Researcher: The surface this minibinder covers is mostly helical, a hydrophobic patch bordered by acidic side chains on an acyl carrier protein from Pedobacter.

The target sequence is: MPELNNTEIIELLRAKIADHVKIEIDQVDPARNLDEIGLSSLQAVIISGELEDVLEVEIDPMIMFENKTINEVAEKIMQLTNG

The starting binder, 94 residues long, is: SLEIKEEVLELIKELLPNIKEMLREGKSIDDIIDYLKNTKSKVEEIKKKSKDKEDYSELIDELDDTIDYLKWLKKNGKEVPESKLFKKHDHKNQ

Backbone model:
């Protein structure tokens, strides 16, 4: 199981979002609202599943909808990996 | 923040896993297109019944784009690239 710190989880999310939305990673501000970045509901669900595969933890897709920003999502993911 | 009805979440969380399984079973591109059309119809029905005026237009557009992409793959005799499904792409430039 890969052990990632908060910064590494943020960068993983930024990379996944950039890839799915087809924008440059430096355009993916971790403090900006996810809907303002251009992330769709379907992309959010798919990314949560990709994160499950990478991190080897169960991730409720709702995490992408209950949290406004990448920073908040990463914090919740850290709670899952530290539990 | 992103907003989603749980009913829609239940539909879309299984899309890619189900398509991957259909491909493993040797299902046709037409079978996958039919599955996506059915999913789109369900989302449209949920949107129509919603009192909260939730906007699923981007989801519906993404389903339509994927259906068009699959039709293009079929017409051109290409295999379905699982890793590229539901990613933003402009197959008109291909």

Modeller: Every structure and binding outcome here comes from computational prediction, not measurement. Each trial makes a replacement in the template, meaning the best binder so far, and is judged against it.

Researcher: D55, in the binder's third helix, has no steady target contact. Does D55F improve affinity?

Modeller: Yes, predicted affinity improves. F55 rests against target S41 and F65, probably adding hydrophobic burial that aspartate cannot offer. The pose also shifts, bringing binder L9 to target P61 and binder K13 to target G49. D55F enters the template.

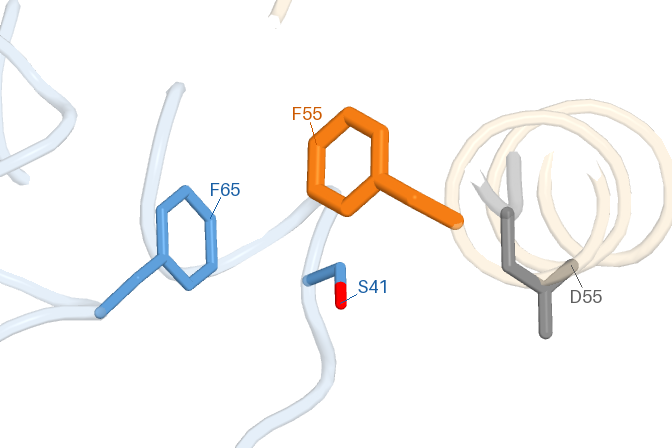
D55F near target S41 and F65, with the old binder laid onto the new pose, the old side chain gray, the new one orange and target residues blue. Here and below, any dashes link polar atoms that lie close in one sampled model; the text follows the consensus of the predictions, so the two can differ.

Researcher: Binder loop residue K88 touches target V21 and K22, and its backbone hydrogen-bonds to that of H20. True or false: K88L boosts affinity.

Modeller: False; computed affinity goes down. Leucine keeps the hydrogen bond and target V21 but loses K22, and binder L2 and L63 each lose a contact. Lysine's longer reach may suit this edge better.

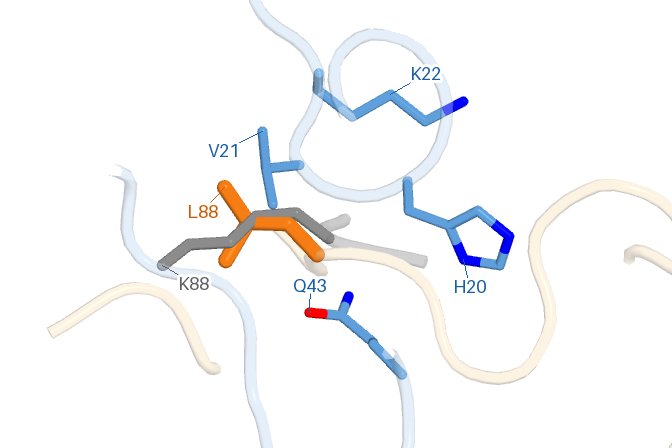
K88L beside target H20, V21, K22 and Q43.

Researcher: E58, in the binder's third helix, hydrogen-bonds to target S41. What is the expected outcome of E58H?

Modeller: Binding is likely impaired relative to the template. No reliable pose emerges, but histidine may be a poor substitute for a flexible carboxylate accepting serine's hydrogen bond.

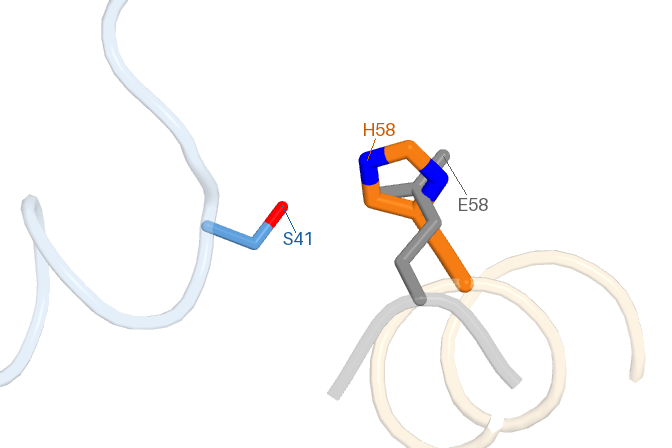
E58H beside target S41.

Researcher: L2, at the start of the binder's first helix, touches target M62. Does L2W gain or lose affinity?

Modeller: It loses predicted affinity. Tryptophan touches the same methionine, so the contacts do not explain the drop.

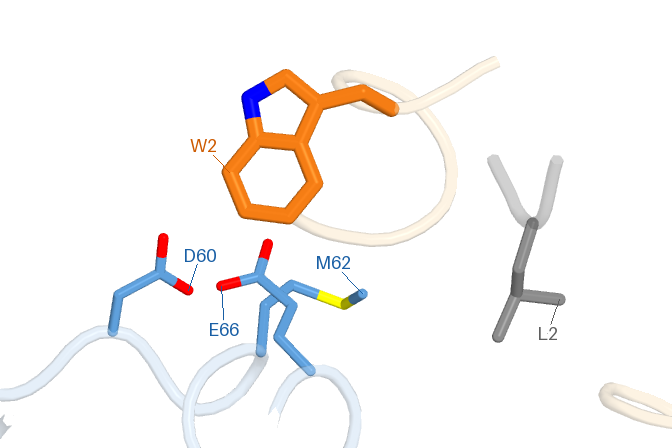
L2W near target D60, M62 and E66, with the old binder laid onto the new pose.

Researcher: Binder loop residue K87 forms a salt bridge with target D19 and lies against H20 and the like-charged K22. Does K87L improve affinity?

Modeller: No, predicted affinity drops sharply, and the binder's placement becomes uncertain. The salt bridge probably matters more than any relief from repulsion between the lysines.

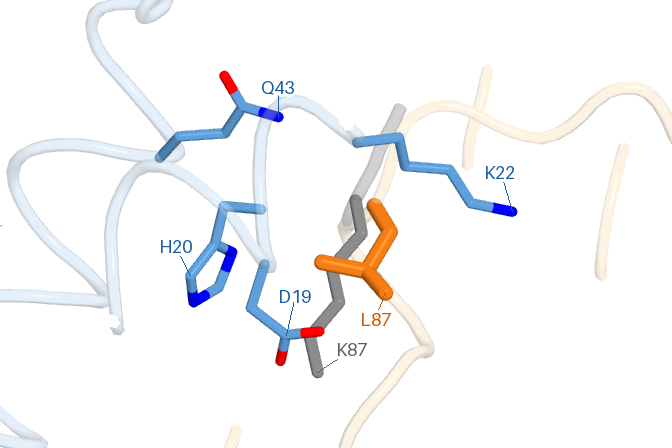
K87L with target D19, H20, K22 and Q43.

Researcher: L59, in the binder's third helix, sits against target S41 and L42. True or false: L59E boosts affinity.

Modeller: False; modelled affinity goes far down, with no dependable pose. A carboxylate pressed against target L42 would presumably shed water without finding a compensating charge.

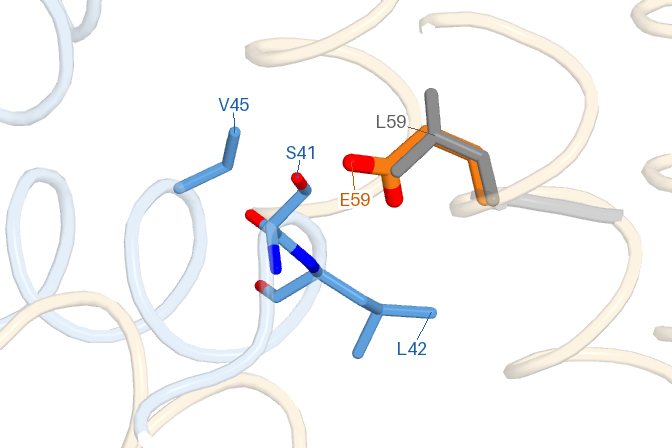
L59E near target S41, L42 and V45, with the variant laid onto the earlier pose.

Researcher: K13, in the binder's first helix, touches target G49 and P61, forms a salt bridge with E52 and hydrogen-bonds to the I59 backbone. What should we expect from K13W?

Modeller: Binding is likely much impaired, and the pose is unresolved. Tryptophan cannot make the salt bridge, and its rigid bulk may prevent the backbone bond too.

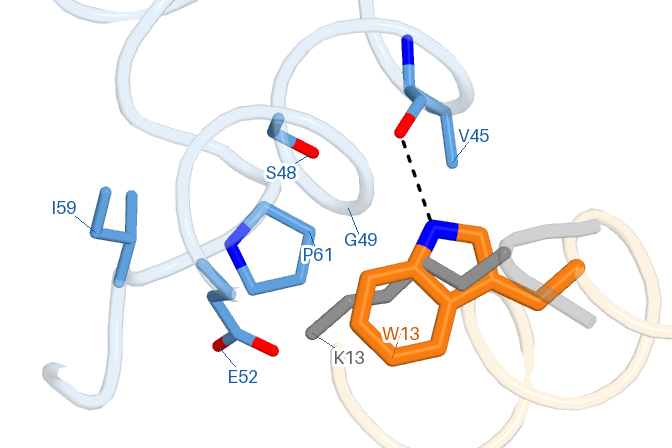
K13W among target G49, E52, I59 and P61.

Researcher: Further along that helix, binder L16 only grazes target E50. Does L16F gain or lose affinity?

Modeller: It loses a great deal of predicted affinity. With no trustworthy pose and so little original contact, the cause is unclear.

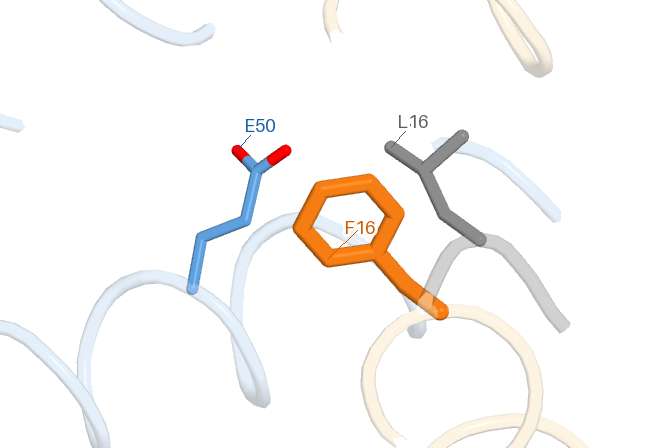
L16F beside target E50.

Researcher: Binder F55 lies against target S41 and F65. Would F55T improve affinity?

Modeller: No, computed affinity drops steeply, and the binder cannot be placed reliably. Threonine and aspartate both fare worse than phenylalanine here, suggesting that the position needs a large nonpolar group to reach target F65.

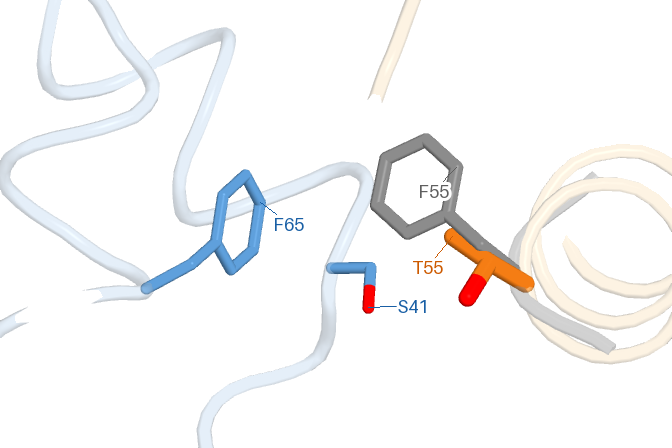
F55T near target S41 and F65, with the variant laid onto the earlier pose.

Researcher: Back to binder L59, against target S41 and L42. True or false: L59Y boosts affinity.

Modeller: False; predicted affinity goes down. Tyrosine keeps both neighbours and adds target V45, but binder F55 loses target F65. Together with the glutamate result, this suggests a place for a moderately sized hydrophobic residue.

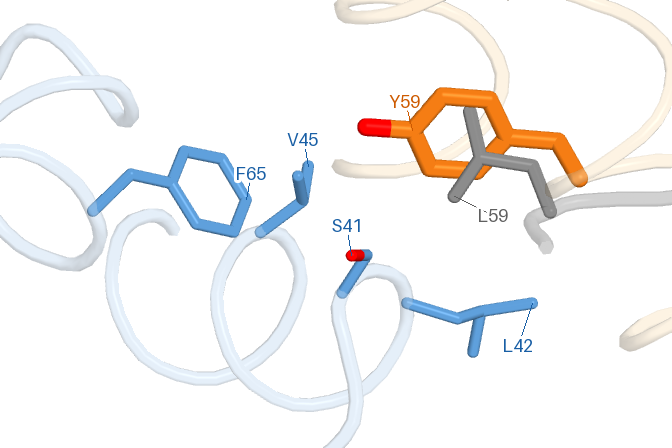
L59Y with target S41, L42, V45 and F65.

Researcher: I12, in the binder's first helix, contacts target V45. What is the expected outcome of I12Y?

Modeller: Binding is likely impaired. The geometry is uncertain, though tyrosine may be too long or too polar for this hydrophobic spot.

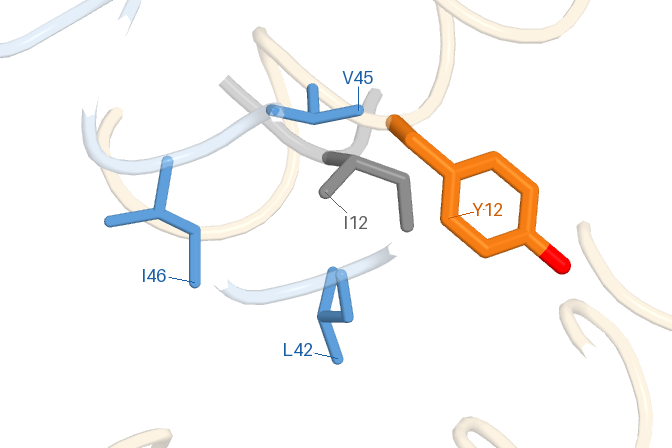
I12Y near target L42, V45 and I46.

Researcher: E6, also in the binder's first helix, makes no consistent target contact. Does E6R gain or lose affinity?

Modeller: It gains predicted affinity. Arginine forms a salt bridge with target D60, so reversing the charge probably lets the binder use that acidic rim. Binder E10 also meets target P61, and binder L16 meets target I46. E6R joins D55F in the template.

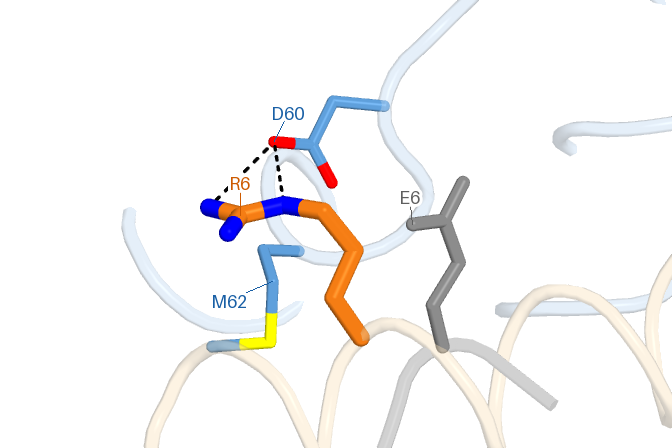
E6R beside target D60 and M62.

Researcher: E62, in the binder's third helix, leans on target S40 and L42. Does E62G improve affinity?

Modeller: Yes, predicted affinity improves greatly. Glycine only brushes target L42, and binder L59 loses its contact with that leucine, so added packing is not the explanation. Removing a negative charge beside a hydrophobic residue on an acidic target may help. E62G is carried forward.

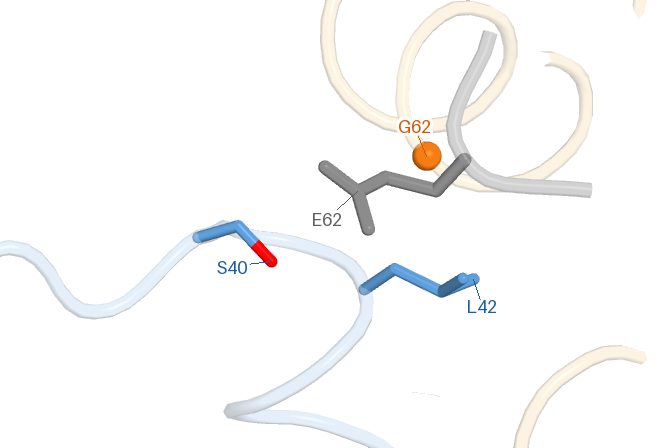
E62G beside target S40 and L42.

Researcher: Binder loop residue F86 covers target L42 and I46, and its backbone hydrogen-bonds to Q43. True or false: F86M boosts affinity.

Modeller: False; modelled affinity goes down. Methionine keeps both hydrophobic contacts but loses the hydrogen bond, and binder K88 leaves target K22. The ring may position the loop better than a flexible chain does.

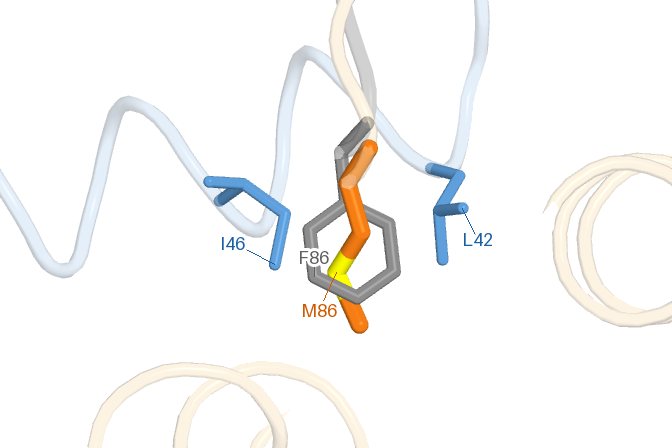
F86M with target L42 and I46.

Researcher: L9, in the binder's first helix, nestles among target V45, P61, M62 and F65. What should we expect from L9R?

Modeller: Binding is likely impaired. In a shifted pose, arginine forms a salt bridge with target E52 and hydrogen-bonds to S48 and the I59 backbone, but leaves P61, M62 and F65. Binder R6 also loses its bridge to target D60, which binder K5 takes over. The new polar bonds apparently cannot repay the lost hydrophobic burial.

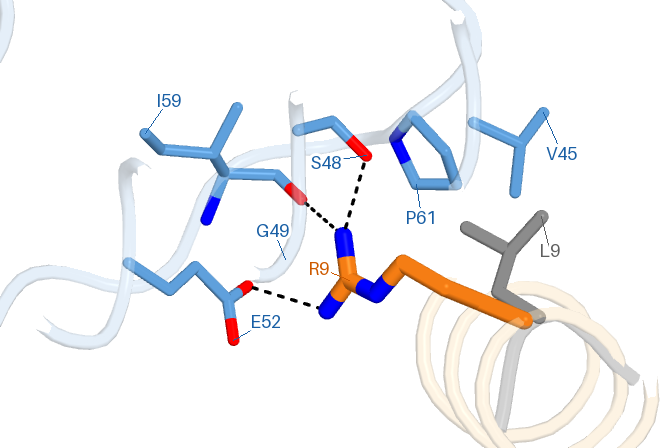
L9R near target V45, S48, E52 and I59, with the old binder laid onto the new pose.

Researcher: Take binder F86 again, on target L42 and I46 with its backbone bonded to Q43. Does F86I gain or lose affinity?

Modeller: It loses predicted affinity by a wide margin. Isoleucine retains the hydrophobic contacts but not the hydrogen bond. Binder K87 loses target D19 and H20, although binder K84 now pairs with that aspartate. As with methionine, hydrophobicity alone seems insufficient to hold the loop in place.

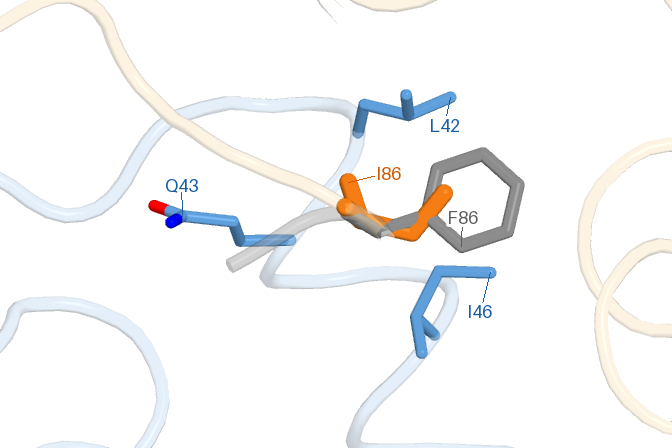
F86I with target L42, Q43 and I46.

Researcher: Binder K13 now touches target G49, pairs with E52 and hydrogen-bonds to the I59 backbone. Does K13F improve affinity?

Modeller: No, computed affinity drops heavily. The ring touches target V45, S48, G49, E52 and P61 but makes neither polar bond. Both aromatic replacements suggest that lysine's charged tip matters more than broad contact.

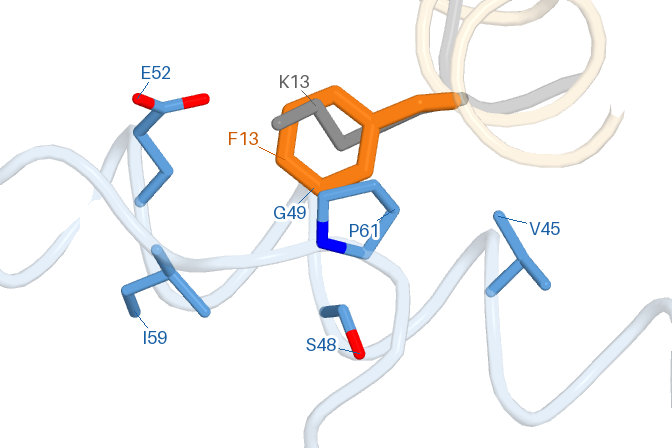
K13F among target V45, S48, G49, E52, I59 and P61.

Researcher: Which design ranks highest overall?

Modeller: The one carrying D55F+E6R+E62G, which is predicted to bind far better than the start and has a confidently modelled interface.

Its sequence is: SLEIKREVLELIKELLPNIKEMLREGKSIDDIIDYLKNTKSKVEEIKKKSKDKEFYSELIDGLDDTIDYLKWLKKNGKEVPESKLFKKHDHKNQ

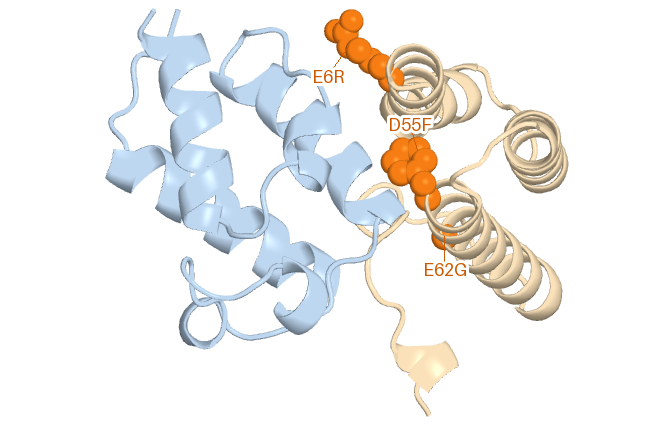
The whole final complex, with the target pale blue, the binder pale orange and side chains that differ from the start as orange spheres.

Researcher: What does this target want from a binder?

Modeller: The predictions favor well-fitted hydrophobic side chains over target L42, V45, I46, P61, M62 and F65. The binder supplies aliphatic L9, I12, L16 and L63, with L59 alongside, and aromatic F55 and F86. Around them, they favor matched polar partners: binder R6, K13 and K87 for target D60, E52 and D19 respectively, binder E58 for target S41, and the backbone of binder K88 for target H20. At binder position 62, glycine is preferred to glutamate.

On the binder, they argue against charge at 9 or 59, aromatic bulk at 2, 12, 13, 16 or 59, trading away the rings at 55 or 86, and leucine in place of the lysines at 87 or 88. Extra contacts are not expected to help when they cost an existing salt bridge or hydrophobic anchor.